# A nanobody against an OsmC family peroxiredoxin

The target is an OsmC family peroxiredoxin from Chloroflexota, possibly just one domain of the protein.

Target sequence: MDKVQVVLDNNYRTTISARHHLFHSDSPNEGGGDTASTPEEVLLGALGSCMAMTAKMYANRKGWALERVEVTLSLQRFNGKEYANYSGDAPFVHEITENIQFFGDLDAEQLARLKEISHKCPVRRVLANPVFFVEPVLEG

Starting nanobody: QVQLQESGGGLVQAGGSLRLSCAASGSSFYFLFMGWYRQAPGKQREFVAISDDDRAEYAGSVKGRFTISRDNAKNTVYLQMNSLEPEDTAVYYCNVMNFYGEYWGQGTQVTVSA

Structure prediction before any mutation:
């Protein structure tokens, strides 16, 4: 995977380069210009896109008539001590609510399978498992 | 760059067994689909088996004789081939896929003698 570059010059609006594509992120009005989605909105957009693309790829391979996918996502933070069934020690945990709808000439079994498959998307797997952050070694 | 290397092919007598392996290198991307295709001389490449992580599908001609499995930690897919028949003779190709791309191995020869 090629590198993603993010440049911030002034204010809070960033320019993000991924291969030959550009897009932006910004802060809401009181902190930025509200000229683009916030970082958290971009994160949810990446997840929703991945879920939809995964379902579409599966449907294409199966020859299923999937015509449209709509994903609605939200993110909420909770105190770790107050989140039901959380036994870890993190002071905060995050909950992502996922709603996904499939449209097309699809029966109930196909719809249920597409939902299961969408949960196997690689971005969701990155979010659901440990992630390690390292700094590059200077090599010259 | 993703590279796939198949192994485990060879010559075997009818009724025998072989286990194919395919390891992906050059990328750590998760592949939703990992599977096997084969091509006999003079024929088109045909589907053999595929895994979408928690389920497997098989071509009718191999169902009950072949078993696909995978090890996601090693980015490796396996094909256990039992009760081999001369009609199973082919070059077997590993195939892996996600929405970033579809990748193919170089192929491994399986020859089943009568």
């Amino acid at each position: 995977m090629d590198k993603v570059q993010v440049v911030l010059d002034n204010n809070y609006r960033t320019t993000i380069s991924a291969r030959h594509h550009l897009f932006h992120s910004d802060s809401p009005n009181e902190g930025g210009g509200d000229t683009a989605s916030t970082p958290e909105e971009v994160l949810l957009g990446a997840l929703g896109s991945c879920m939809a693309m995964t379902a579409k790829m599966y449907a294409n391979r199966k020859g299923w008539a999937l015509e449209r996918v709509e994903v609605t996502l939200s993110l909420q933070r909770f105190n770790g001590k107050e989140y039901a069934n959380y036994s870890g020690d993190a002071p905060f945990v995050h909950e992502i609510t996922e709603n996904i709808q499939f449209f097309g000439d699809l029966d109930a079994e196909q719809l249920a399978r597409l939902k299961e498959i969408s949960h196997k998307c690689p971005v969701r797997r990155v979010l659901a498992n440990p992630v390690f952050f390292v700094e590059p070694v200077l090599e010259g | 760059q993703v590279q796939l290397q198949e192994s485990g092919g060879g010559l075997v007598q009818a009724g025998g067994s072989l286990r194919l392996s395919c390891a992906a290198s050059g990328s750590s991307f998760y592949f939703l689909f990992m599977g096997w295709y084969r091509q006999a001389p003079g024929k088109q490449r045909e589907f053999v088996a595929i895994s979408d992580d928690d389920r497997a599908e098989y071509a009718g001609s191999v169902k009950g004789r072949f078993t696909i499995s995978r090890d996601n930690a090693k980015n490796t897919v396996y094909l256990q081939m039992n009760s081999l028949e001369p009609e199973d003779t082919a070059v077997y190709y590993c195939n892996v896929m996600n929405f970033y791309g579809e990748y193919w191995g170089q192929g491994t020869q399986v020859t089943v003698s009568a």

The site is mostly helical. It combines nonpolar target residues, including Met53, Met57, Ile117 and Pro122, with the positively charged Arg61, Lys62, Arg113, Lys120 and Arg125. Numbering is sequential along each chain, with no antibody scheme applied.

Every structure and binding outcome described here is computed rather than measured. Each step mutates the parent, meaning the best design so far, and is compared with it. Mutations are always in the binder and come in pairs, so explanations are inferences.

## Step 1: N98D and F99A

In CDR3, Asn98 only grazes target Met57, while Phe99 rests against target Cys50, Met53 and Pro122. With N98D and F99A, predicted affinity falls, and the starting design remains the parent. The variant has no reliable pose. Alanine may leave too much of that nonpolar patch uncovered, though the new charge could also contribute.

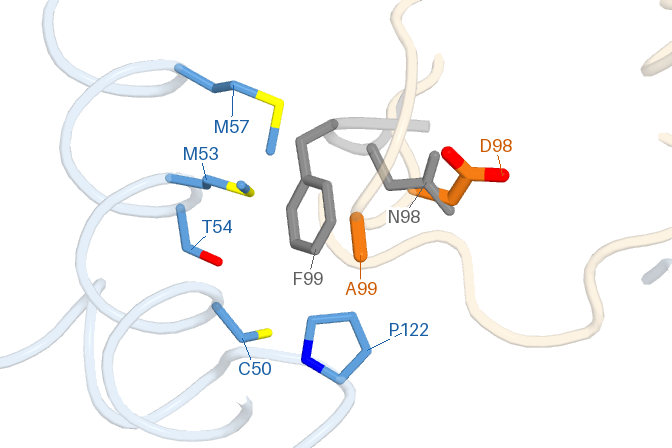
F99A and N98D near target Cys50, Met53, Met57 and Pro122, with old side chains in gray, new ones in orange and target residues in blue. Only one of the repeated predictions is pictured each time, with dashes for its possible hydrogen bonds; a bond that most other predictions lack is treated as absent in the text.

## Step 2: F33G and D53L

F33G removes a CDR1 ring that lies against target Met57, Tyr58 and Arg61. D53L replaces a CDR2 acid paired with target Lys120 and Arg125. Predicted affinity falls sharply, and the model cannot place the binder with confidence. Giving up both packing and charge pairing is the likely cause.

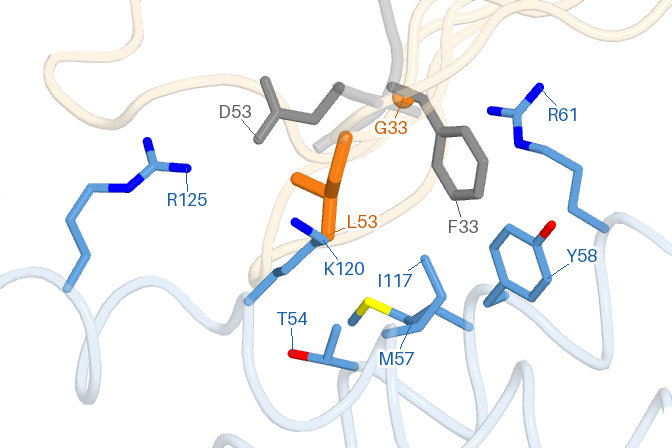
D53L and F33G with target Met57, Tyr58, Arg61, Lys120 and Arg125.

## Step 3: E57W and F99P

E57W replaces a CDR2 glutamate that forms a salt bridge with target Lys62, and F99P changes the ring on target Cys50, Met53 and Pro122. Predicted affinity rises, making this the new parent.

Trp57 lies against target Lys62, and Pro99 meets target Met53, Thr54 and Pro122. The binder's Tyr30, Leu32 and Tyr100 gain packing, while its Arg55 loses a salt bridge to target Glu116. Tryptophan can cover a lysine's hydrocarbon stem and proline may stiffen CDR3, so either could be responsible.

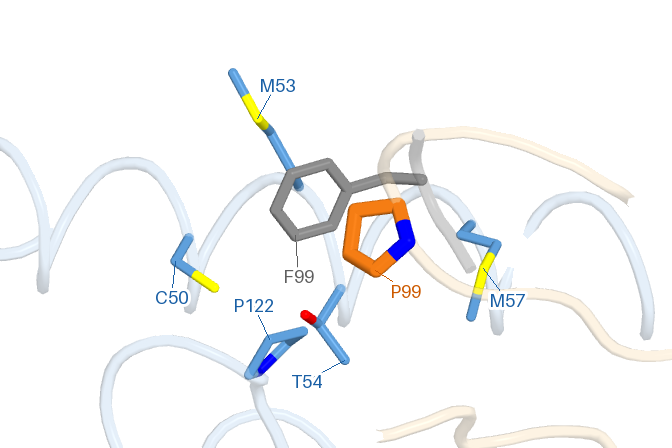
F99P among target Cys50, Met53, Thr54, Met57 and Pro122.

## Step 4: D54T and P99L

The parent's Asp54 pairs with target Arg113 and Lys120, and Pro99 sits on target Met53, Thr54 and Pro122. D54T with P99L brings a fall in predicted affinity. The new threonine only leans on target Lys120, while Leu99 covers target Met53, Met57 and Pro122. Lost salt bridges or a looser loop may outweigh new polar contacts from binder Tyr30 and Asp53 to target Lys120.

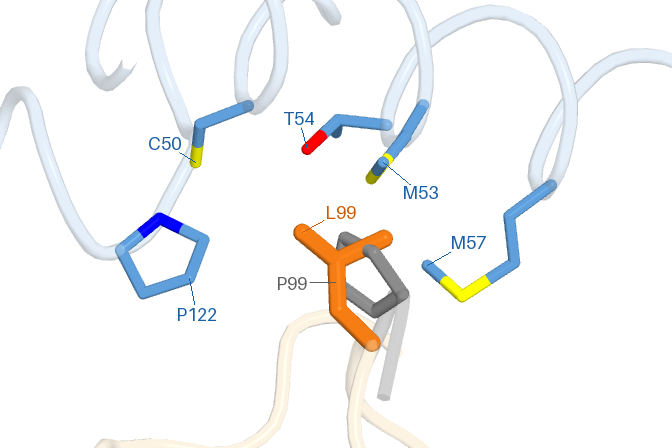
P99L beside target Met53, Thr54, Met57 and Pro122.

## Step 5: Y30F and N98K

Y30F takes the hydroxyl off a ring lying against target Lys120 and Arg125. N98K changes a residue that brushes target Met57 and Pro122. The result is a large fall in predicted affinity, with no dependable pose. An added lysine may be repelled by this basic site, and the hydroxyl may also matter.

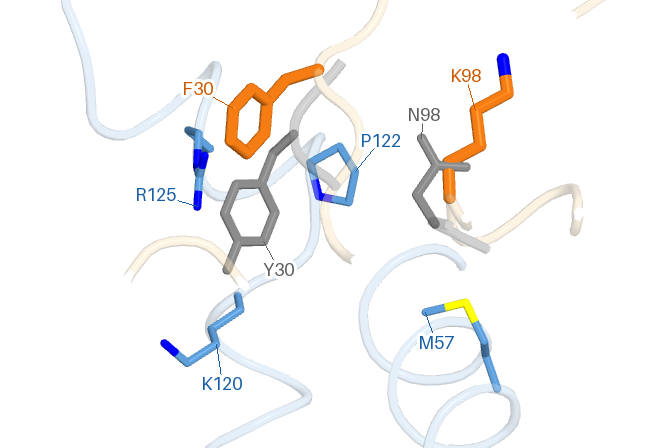
Y30F and N98K with target Met57, Lys120, Pro122 and Arg125.

## Step 6: W57D and N98D

W57D replaces the tryptophan on target Lys62, and N98D alters the light contact with target Met57 and Pro122. Predicted affinity falls. Asp57 forms a hydrogen bond to target Tyr58 and a salt bridge with target Arg113, while Asp98 stays marginal. CDR1 packing shifts, with Leu32 leaving target Met57 and Tyr58. The new polar contacts may not repay that disturbance.

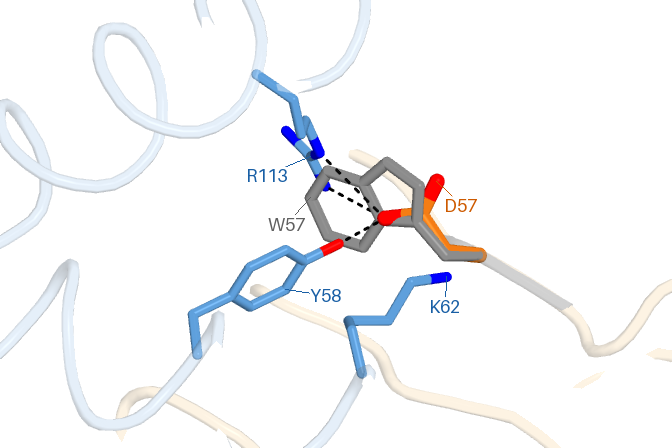
W57D with target Tyr58, Lys62 and Arg113, the old binder laid onto the new pose.

## Step 7: Y30W and F33M

Y30W enlarges the ring on target Lys120 and Arg125, and F33M puts a flexible chain in place of the ring on target Met57, Tyr58 and Arg61. Predicted affinity rises, and both mutations are carried forward.

Trp30 keeps the old contacts, reaches target Pro122 and hydrogen-bonds to the backbone of target Lys120. Met33 retains the phenylalanine's partners, and binder Phe29 gains target Met1 and Val126. The indole, offering both a broad face and a hydrogen-bond donor, plausibly helps, although its effect is not isolated.

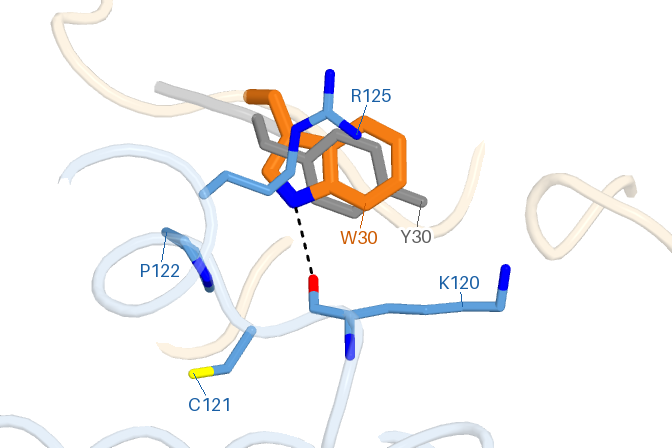
Y30W against target Lys120, Cys121, Pro122 and Arg125.

## Step 8: W30Q and N95D

Trp30 spans target Lys120, Pro122 and Arg125, and Asn95 hydrogen-bonds to target Arg61. After W30Q and N95D, predicted affinity falls. Gln30 offers only a hydrogen bond to target Arg125, and Asp95 makes a salt bridge with target Arg61. That pairing probably cannot replace the indole's packing and backbone bond.

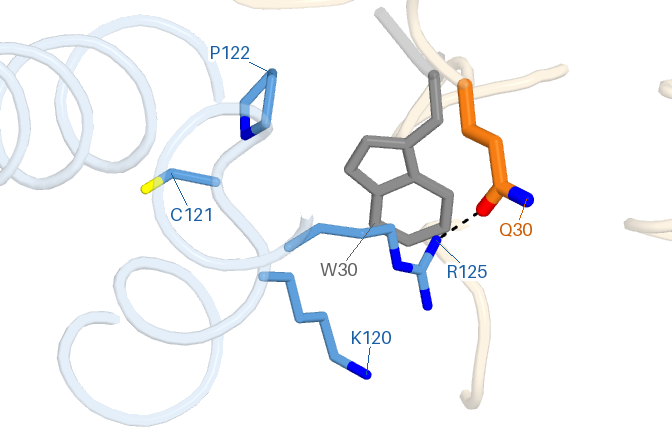
W30Q next to target Lys120, Cys121, Pro122 and Arg125.

## Step 9: M33Q and R55E

M33Q makes the residue on target Met57, Tyr58 and Arg61 polar. R55E reverses a charge that pairs with target Glu116 but sits close to the like-charged target Arg113. Predicted affinity falls steeply.

Glu55 pairs with target Arg113 and hydrogen-bonds to target Tyr58. However, Gln33 no longer covers that tyrosine, and binder Asp52 loses its contacts with target Tyr58 and Ile117. Glutamine may be too polar here, or the new acid may displace Asp52.

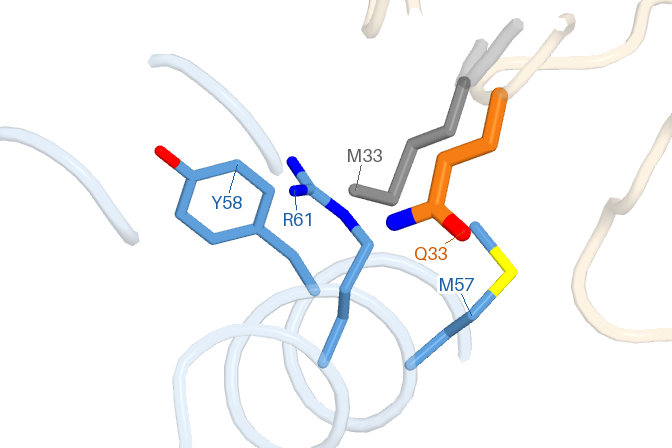
M33Q facing target Met57, Tyr58 and Arg61.

## Step 10: D54L and P99R

D54L removes the acid between target Arg113 and Lys120, while P99R replaces the proline on target Met53, Thr54 and Pro122. A large fall in predicted affinity follows, and no convincing pose emerges. Both changes look mismatched: a nonpolar group faces charges, and a charge faces a largely nonpolar patch.

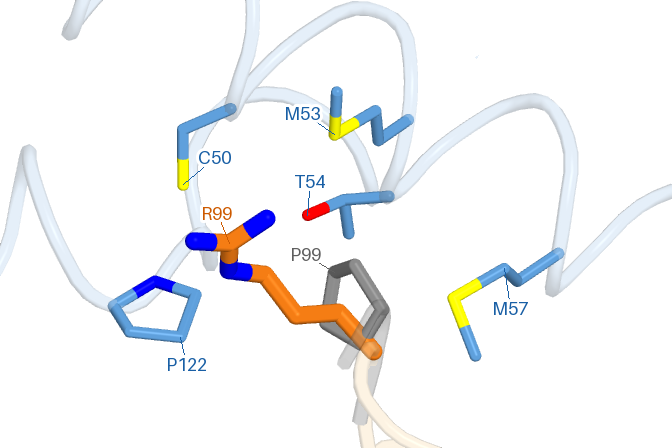
P99R near target Met53, Thr54, Met57 and Pro122.

## Step 11: N95D and Y100D

N95D changes the hydrogen-bond partner of target Arg61, and Y100D replaces a ring on target Met53 and Pro122. Predicted affinity falls a long way. Asp95 again pairs with target Arg61, but Asp100 makes no lasting contact, and binder Phe29 and Trp30 lose some of theirs. The tyrosine may support CDR1 as well as covering the target.

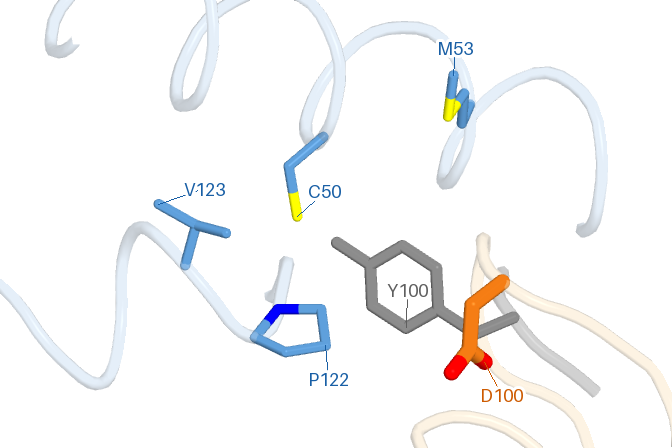
Y100D with target Cys50, Met53, Pro122 and Val123.

## Step 12: L32F and P99K

Leu32 fits against target Met57, Ile117 and Lys120, and Pro99 against target Met53, Thr54 and Pro122. With L32F and P99K, predicted affinity falls heavily and the placement becomes uncertain. Phenylalanine may be too bulky, and lysine, like arginine, probably suits the nonpolar patch poorly.

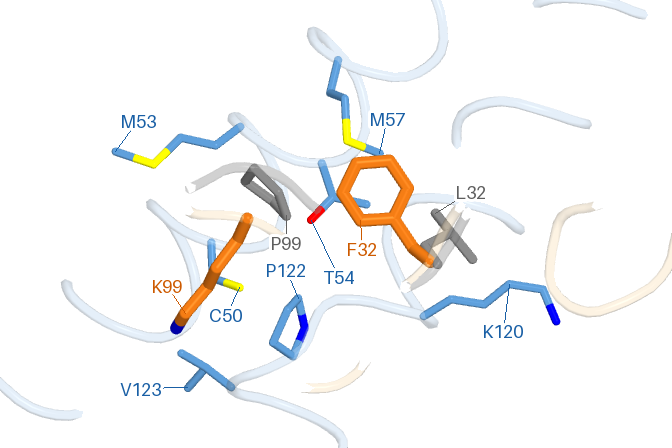
L32F and P99K near target Met53, Met57, Lys120 and Pro122, the variant laid onto the earlier design's pose.

## Step 13: W30V and L32Q

W30V shrinks the residue across target Lys120, Pro122 and Arg125. L32Q puts an amide where leucine meets target Met57, Ile117 and Lys120. Predicted affinity falls sharply, leaving no trustworthy pose. CDR1 likely loses too much nonpolar surface, and valine's side chain cannot form the indole's hydrogen bond.

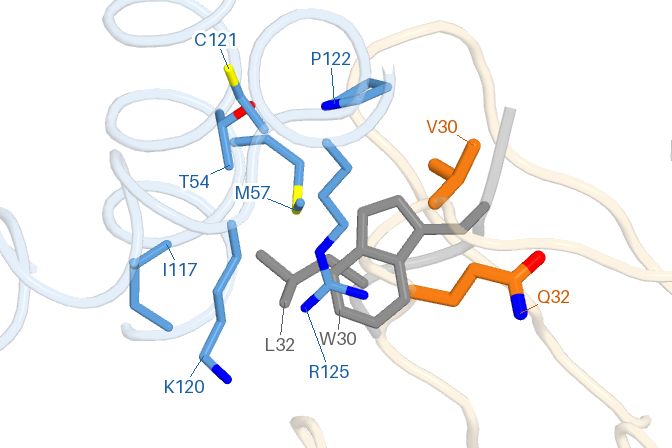
W30V and L32Q with target Met57, Ile117, Lys120, Pro122 and Arg125.

## Step 14: D52L and M97F

Asp52 hydrogen-bonds to target Tyr58, pairs with target Arg113 and touches target Ile117, while Met97 lies on target Met57. D52L and M97F produce a steep fall in predicted affinity, and the binder finds no settled position. Leucine cannot make the aspartate's polar interactions, and a rigid ring at 97 may fit badly.

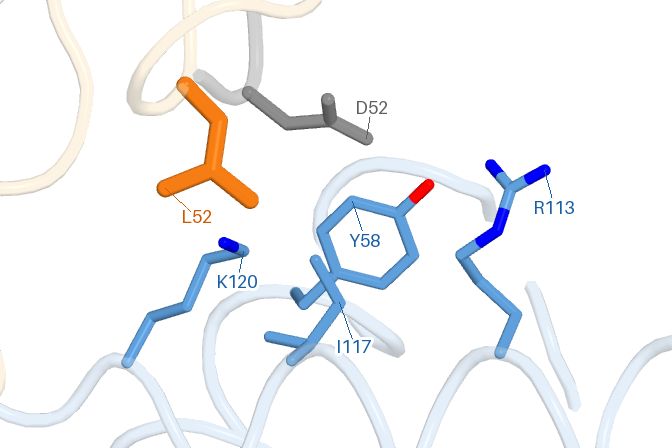
D52L among target Tyr58, Arg113, Ile117 and Lys120.

## Step 15: F29G and L32A

F29G strips the ring from target Met1, Pro122 and Val126, and L32A shortens the side chain on target Met57, Ile117 and Lys120. Predicted affinity falls substantially. Gly29 holds no stable contact, Ala32 only skims the surface, and Trp30 loses its bond to the target backbone. These hydrophobic neighbors probably help seat the tryptophan.

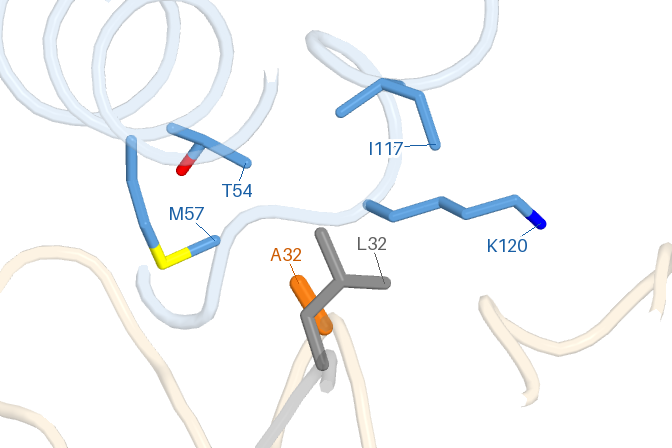
L32A beside target Thr54, Met57, Ile117 and Lys120.

## Step 16: S28L and M97W

S28L enlarges a residue that grazes target Met1, and M97W enlarges the one on target Met57. The fall in predicted affinity is large. Leu28 now rests on target Met1, and Trp97 on target Met57 and Arg61. Meanwhile, binder Phe29 loses target Met1, and binder Met33 and Ile50 lose target Arg61. The added bulk seems to displace existing packing.

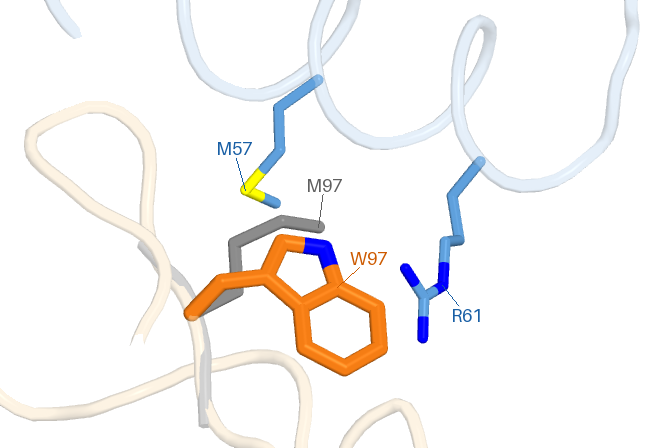
M97W with target Met57 and Arg61.

## Step 17: M33L and N95L

M33L changes the side chain on target Met57, Tyr58 and Arg61, and N95L removes a hydrogen-bond partner of that arginine. Predicted affinity rises, so the variant becomes the parent. Leu33 keeps the same partners, while Leu95 makes only slight contact with target Arg61. The contacts do not explain the gain, though leucine's lower flexibility at 33 could contribute.

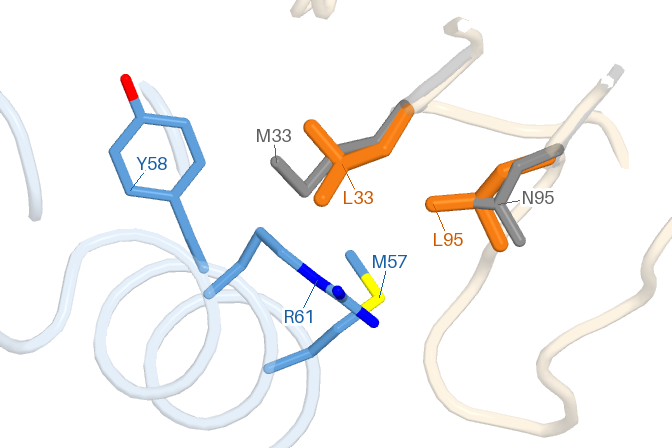
M33L and N95L near target Met57, Tyr58 and Arg61.

## Step 18: P99G and E102L

P99G removes the ring on target Met53, Thr54 and Pro122, and E102L replaces an acid paired with target Arg61. Predicted affinity falls sharply, with no credible pose. Glycine probably loosens CDR3 and uncovers the patch just as the arginine loses its counter-charge.

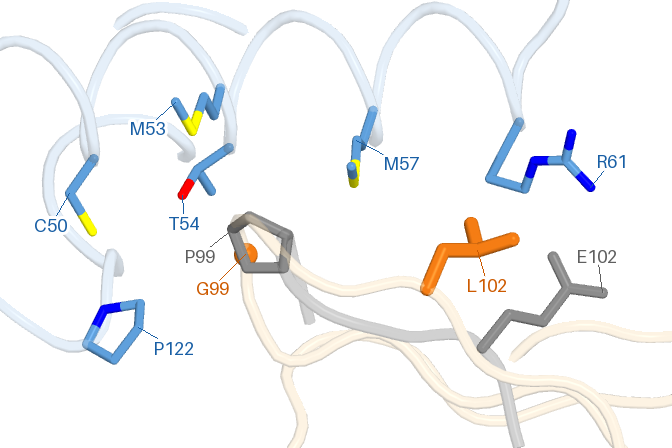
P99G and E102L with target Met53, Thr54, Arg61 and Pro122.

## The resulting design

The best design comes from step 17 and differs from the start by Y30W, F33L, E57W, N95L and F99P. Its predicted affinity is far higher than the starting design's, and its interface is modelled with confidence.

Final sequence: QVQLQESGGGLVQAGGSLRLSCAASGSSFWFLLMGWYRQAPGKQREFVAISDDDRAWYAGSVKGRFTISRDNAKNTVYLQMNSLEPEDTAVYYCLVMNPYGEYWGQGTQVTVSA

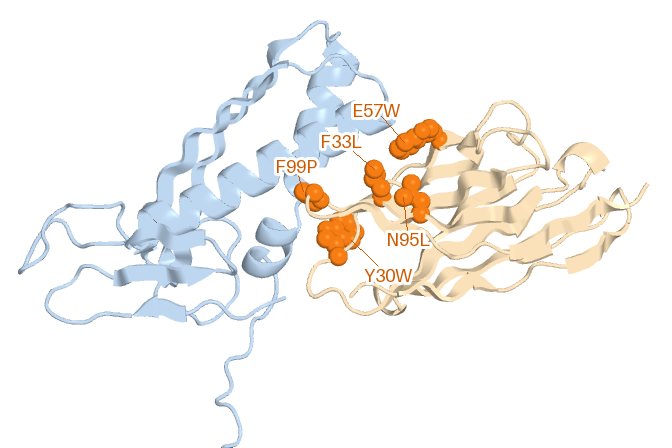
The final complex, with the target in pale blue, the binder in pale orange and side chains that differ from the start as orange spheres.

## What this target wants from a binder

The predictions favor close nonpolar packing supported by well-placed acids, although no step isolates a single mutation.

In CDR1, they favor Phe29 over target Met1, Pro122 and Val126, and Trp30 across target Lys120, Pro122 and Arg125, bonded to the lysine's backbone. Medium-sized aliphatic residues suit 32 and 33, where leucines cover target Met57, Tyr58 and Ile117.

In CDR2, aspartates at 52, 53 and 54 meet target Arg113 and Lys120, and Trp57 covers target Tyr58 and Lys62. In CDR3, the favored set is flexible Met97 on target Met57, compact Pro99 and aromatic Tyr100 on target Met53 and Pro122, and Glu102 paired with target Arg61. Position 95 does not appear to need a polar group.

The predictions argue against small or polar residues at the CDR1 packing positions, bulky rings at 32 or 97, positive charge at 98 or 99, and replacing the established acids at 52, 53, 54 or 102. Extra acids are no shortcut: variants that gain a salt bridge at 55, 57 or 95 while giving up packing all fall in predicted affinity.